Design review: a minibinder against a Prevotellaceae N-acetylmuramoyl-L-alanine amidase

The starting design is a helical minibinder of 93 residues that rests its first and fourth helices against an N-acetylmuramoyl-L-alanine amidase from Prevotellaceae. The target sequence may represent a single domain of the enzyme.

Target: MKTLLPMKDVQFLVLHCSATRVGQKVTVKDIDRWHRARGWSGGCGYHWVVLQDGTIQAGRPEALAGSHVRHYNQHTIGICYVGGINEKGQYADTRTPAQKAALHFLLKDLKESYPKAKICGHRDFPNVRKLCPCFDAAKEYADLNALSPE

Starting design: MDIDNLSPEELYKKQIKGIIESTFSKEEKKEMKKWLDEFVEKTKNLKNSEEIDKILESYLKKVKDKNFARRLRLIAGLIALIQGIELKAKFNQ

Binder helix 4 lies along the target helix bearing F105, D109 and S113, and also reaches target W48 and E62. Binder helix 1 and the loop after it follow the target from D53 to A58, with a salt bridge from binder K14 to target D53 and a hydrogen bond between the backbones of binder I19 and target I56.

All structures and effects here are computed, with a model rather than an assay deciding each outcome. Every candidate makes its substitutions in the current lead, the best binder design up to that point.

1. R70V, in helix 4, sharply reduces predicted binding. The arginine forms salt bridges with target E62 and D109, hydrogen-bonds to S113 and the D109 backbone, and lies against W48 and L110. With valine, the model cannot place the binder reliably. A short, uncharged side chain presumably has no way to link these polar groups. The starting design remains the current lead.

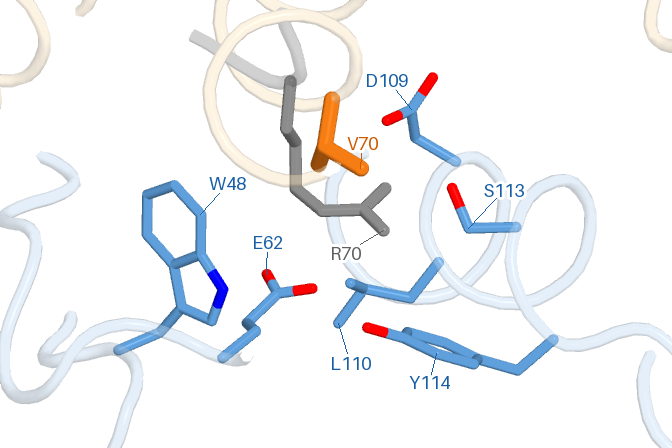
R70V with target W48, E62, D109, L110, S113 and Y114, showing the old side chain in gray, the new one in orange and target residues in blue. Throughout, dashed lines are the polar contacts of just the one model drawn; the text counts only contacts that most of the models share.

2. R70K also gives a far poorer predicted binder. Lysine keeps the positive charge, yet no dependable binding arrangement emerges. Taken with the valine result, this suggests that the site between target E62 and D109 needs arginine's reach and its flat guanidinium group, which donates hydrogen bonds in several directions.

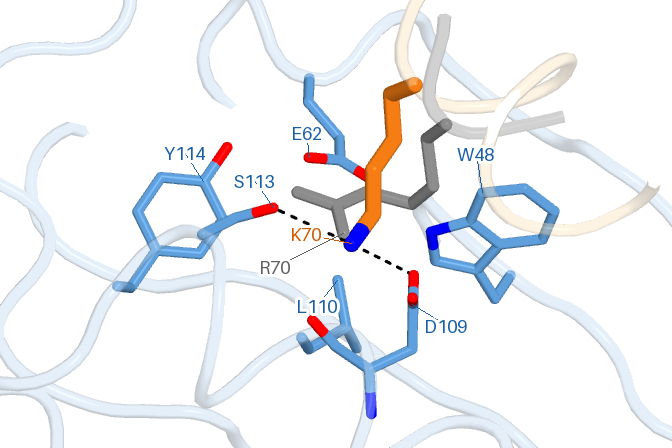
R70K among target W48, E62, D109, L110, S113 and Y114.

3. L74D, one turn further along helix 4, is predicted to be strongly deleterious. The leucine nestles against target W48, F105, L106 and D109, while the variant has no trustworthy placement. Aspartate would bring a negative charge into a largely hydrophobic patch and close to an acidic residue, both likely to be costly.

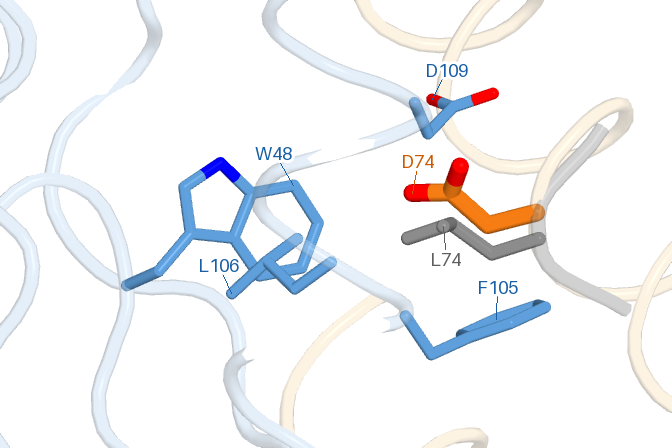
L74D laid onto the earlier design's pose, with target W48, F105, L106 and D109.

4. With L74Y, predicted affinity decreases steeply. An aromatic ring might seem a good partner for target W48 and F105, but the modelled complex is again too uncertain to read. Tyrosine is bulkier than leucine and carries a hydroxyl, so the site appears to select for size as well as nonpolar character. L74 stays.

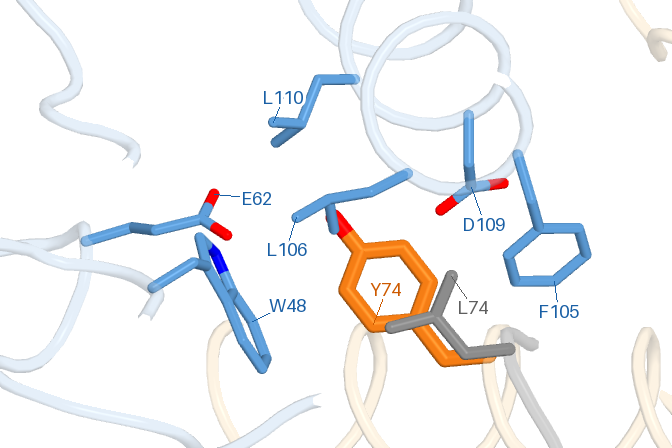
L74Y with target W48, E62, F105, L106, D109 and L110.

5. The loop substitutions S22M, E86Q and N92R make the candidate much less likely to bind, by the model. In the current lead, S22 touches target Q57 and hydrogen-bonds to the A58 backbone, E86 pairs with target K108, and N92 has no lasting contact. Methionine lacks the hydroxyl and glutamine the charge, and either loss could matter. With no reliable structure and no substitution tested alone, the cause remains open.

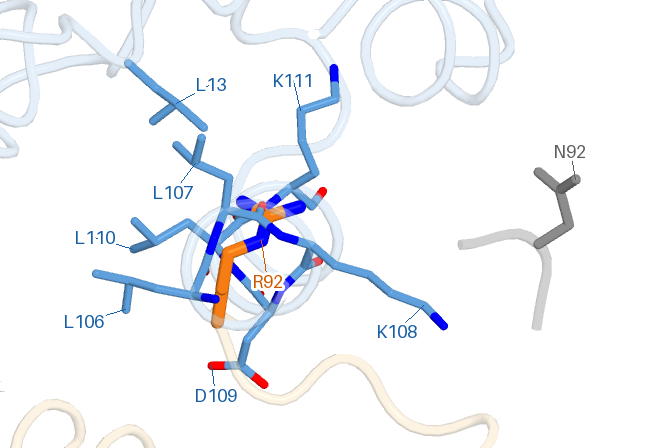
N92R laid onto the earlier design's pose, with target L13, L106, L107, K108, D109, L110 and K111.

6. G77K, in helix 4, improves predicted binding. Glycine only grazes target F105, whereas lysine lies against that ring and forms salt bridges with target D109 and E112. The likely advantage is a side chain suited to both surfaces, with a hydrocarbon stem for the ring and a charged tip for the acids. Elsewhere, binder I3 gains contact with target T96, and binder F91 leaves target K111. This candidate becomes the current lead.

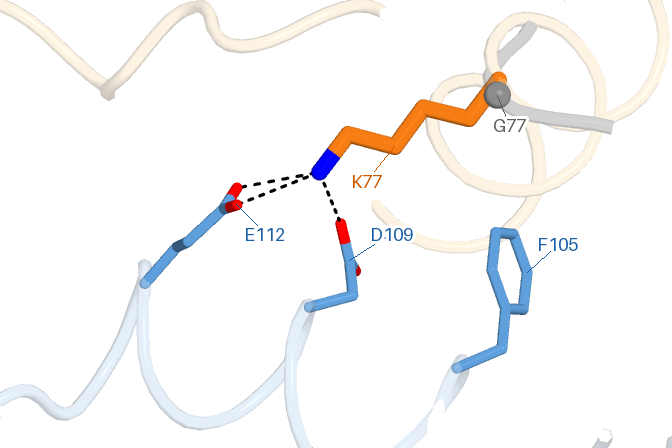
G77K beside target F105, D109 and E112.

7. Combining S22A, K77R and A89I greatly decreases predicted affinity. A22 still touches target Q57 but loses the hydrogen bond to A58. R77 keeps the lysine's partners, and I89, like the alanine before it, only brushes target E112. Binder I3 also parts from target T96. The missing serine hydroxyl is a plausible cause, especially as candidate 5 removes it too, but neither candidate isolates it. None of these substitutions is kept.

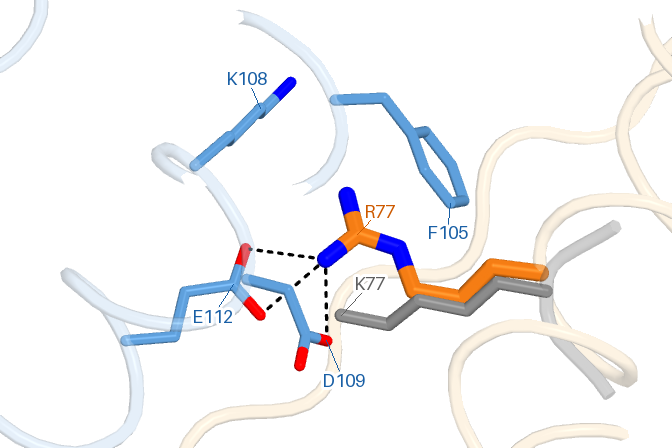
K77R with target F105, K108, D109 and E112.

8. A80S is predicted to be neutral. Although the position is in helix 4, neither alanine nor serine engages the target consistently, so the added hydroxyl probably has little to act on. A new contact between binder A89 and target E112 brings no clear benefit, and the current lead stands.

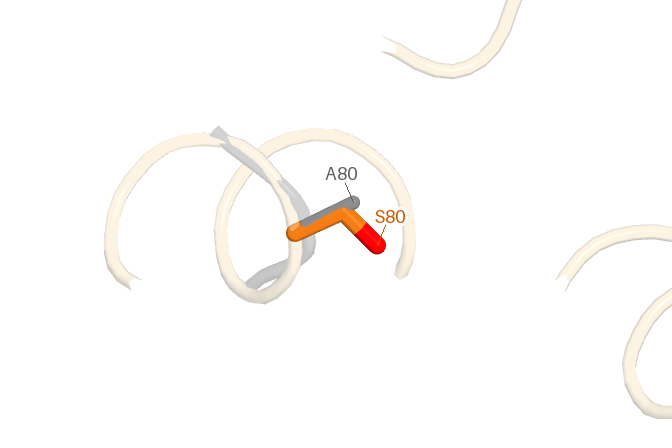
A80S, with no target residue close enough to be drawn.

9. P8K, in helix 1, leaves predicted binding essentially unchanged and is not adopted. Neither residue has a stable partner on the target. Binder I3 loses contact with target D53, binder L74 with target L106, and binder Q15 gives up its hydrogen bond to the target G54 backbone. These particular interactions therefore seem dispensable.

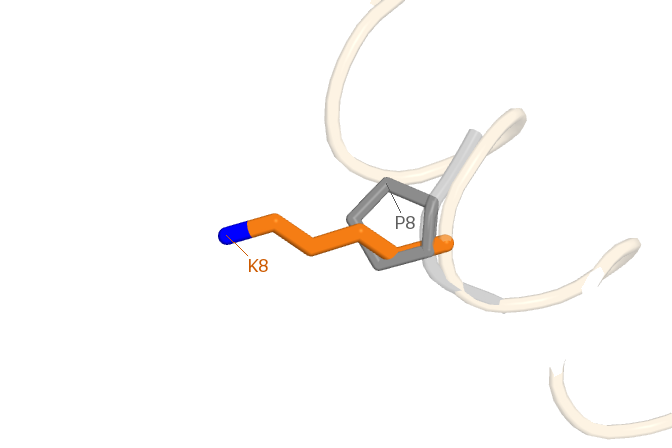
P8K, with no target residue within drawing range.

10. L11M, also in helix 1, yields a poorer predicted binder. In the current lead the leucine rests on target G54, while methionine meets target A101 instead. Helix 4 contacts change as well: binder N67 hydrogen-bonds to the target R60 backbone and binder R71 touches target A58, but binder L74 and L81 lose target L106 and F105, respectively. The longer side chain may shift how the whole binder sits, at the expense of hydrophobic packing. L11 is retained.

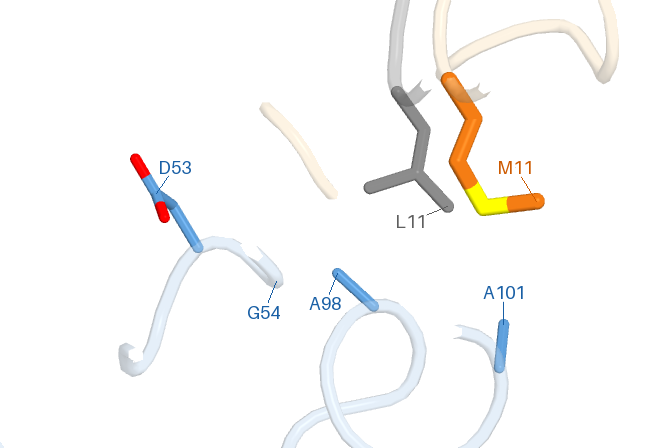
L11M with target D53, G54, A98 and A101.

11. Predicted binding is reduced by Q15L, on the next turn of helix 1. Glutamine lies against target I56 and hydrogen-bonds to the G54 backbone, whereas leucine simply touches G54. Binder R71 gains target A58, binder I3 loses target D53 and T96, and binder L74 loses target L106. Because candidate 9 sheds the same hydrogen bond without penalty, the fit of the unbranched glutamine may matter more than that bond. The current lead keeps Q15.

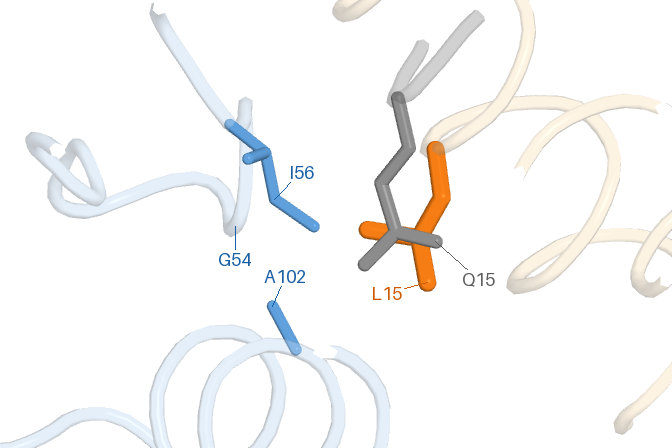
Q15L beside target G54, I56 and A102.

12. Together, I3M, Q15E and A89V are predicted to be highly deleterious. In the current lead, I3 sits against target Q52, D53 and T96, Q15 engages target G54 and I56, and A89 skims target E112. The model finds no convincing placement for the variant, which is dropped. Glutamate would put a negative charge near target D53, a possible source of repulsion, but its effect cannot be separated from the others.

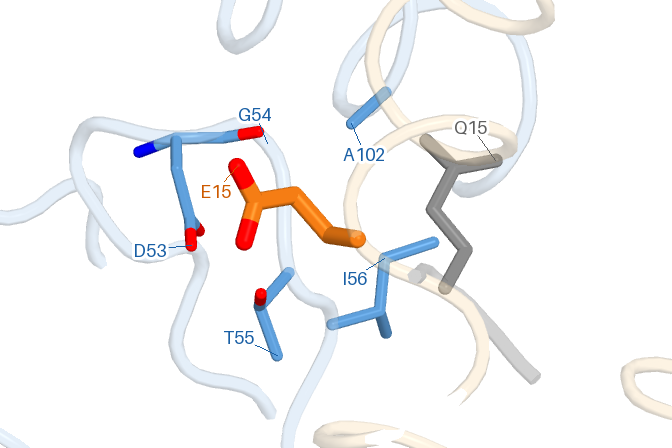
Q15E laid onto the earlier design's pose, with target D53, G54, T55, I56 and A102.

13. M1D makes no appreciable difference to predicted affinity. The binder's first residue has no persistent target contact in either form, which probably explains why a charge is tolerated. Binder I3 loses target T96 at no evident cost. The substitution is not carried forward.

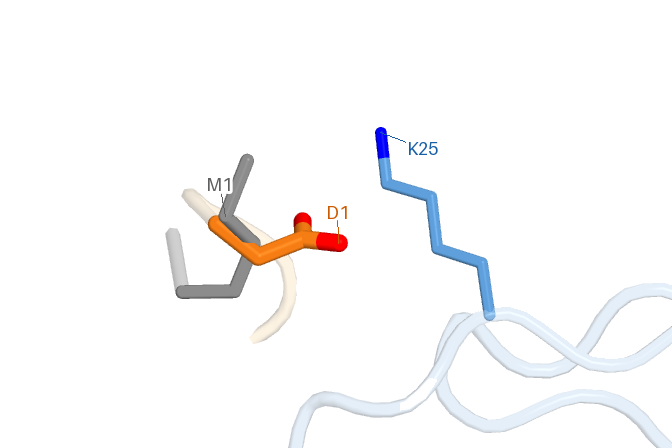
M1D with target K25.

14. W35L, R73M and A89V together give a better predicted binder, which becomes the current lead. Position 35, in helix 2, makes no regular target contact before or after. In helix 4, R73 has a salt bridge to target D109 and a hydrogen bond to S113, while methionine only brushes those residues. V89 loses alanine's marginal contact with target E112. Elsewhere, binder K14 and Q15 gain packing against target T55 and A102, respectively, and binder E86 approaches the like-charged target E112. Q15 loses its bond to target G54, and R70 loses target W48 and its bond to the D109 backbone. These contacts do not readily explain the gain. Binder R70 and K77 already pair with D109, so R73 may be redundant, but no single substitution can be credited.

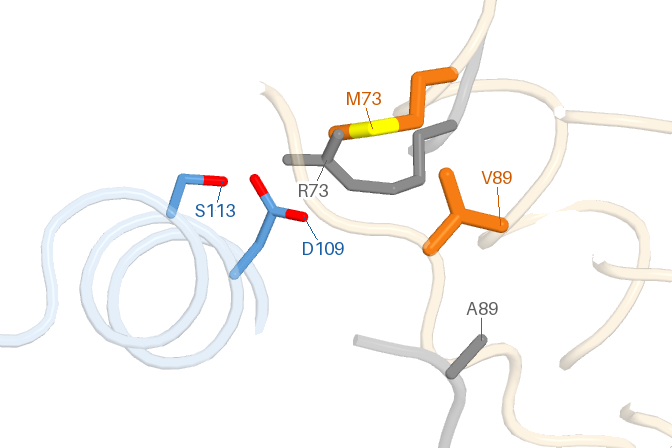
R73M and A89V with target D109 and S113.

15. F24L, in the loop after helix 1, makes the design more likely to bind, by the model, and is kept. Phenylalanine makes glancing contact with target G59, leucine has no steady partner, and binder D4 loses contact with target P97. No new interaction accounts for the improvement, though the smaller side chain might let the loop settle more easily.

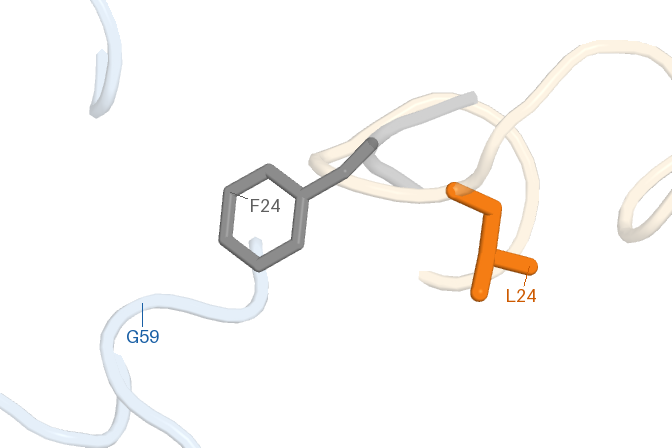
F24L with target G59.

The best design overall is candidate 15, which carries F24L, W35L, R73M, G77K and A89V. It is a far better predicted binder than the starting design, and its interface is modelled with confidence.

Final design: MDIDNLSPEELYKKQIKGIIESTLSKEEKKEMKKLLDEFVEKTKNLKNSEEIDKILESYLKKVKDKNFARRLMLIAKLIALIQGIELKVKFNQ

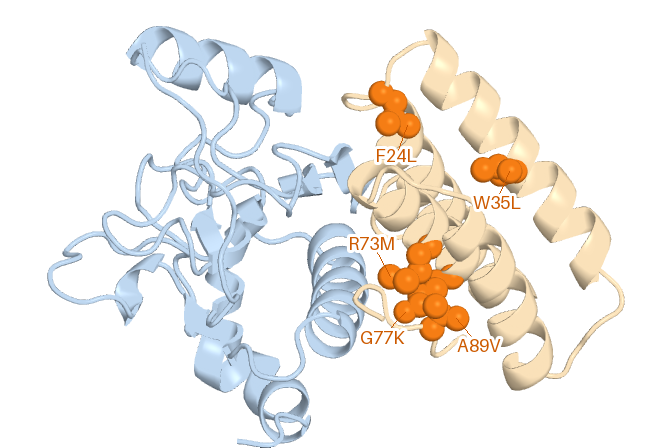
The whole final complex, with the target in pale blue, the binder in pale orange and side chains that differ from the start as orange spheres.

Against this target, the predictions favor a helix 4 that combines positive charge with hydrophobic packing. Binder position 70 calls for arginine to span target E62 and D109, and neither lysine nor valine can replace it. Position 74 favors leucine against target W48 and F105, with binder L78 and L81 also covering F105. Lysine at position 77 adds packing on that ring and salt bridges to target D109 and E112. Not every salt bridge is needed, since the best design has methionine at position 73.

Along helix 1 and the following loop, the predictions favor keeping L11 over methionine and Q15 over leucine. Binder K14, I19 and S22 retain their links to target D53, I56 and A58 in the final complex, although the case for S22 rests on combined substitutions. The changes tried at binder positions 1, 8 and 80 offer no predicted gain, while leucine at position 24 helps without a steady contact. The clearest things to avoid are replacing R70, placing an acidic or bulky polar side chain at position 74, and disturbing the fit at positions 11 and 15.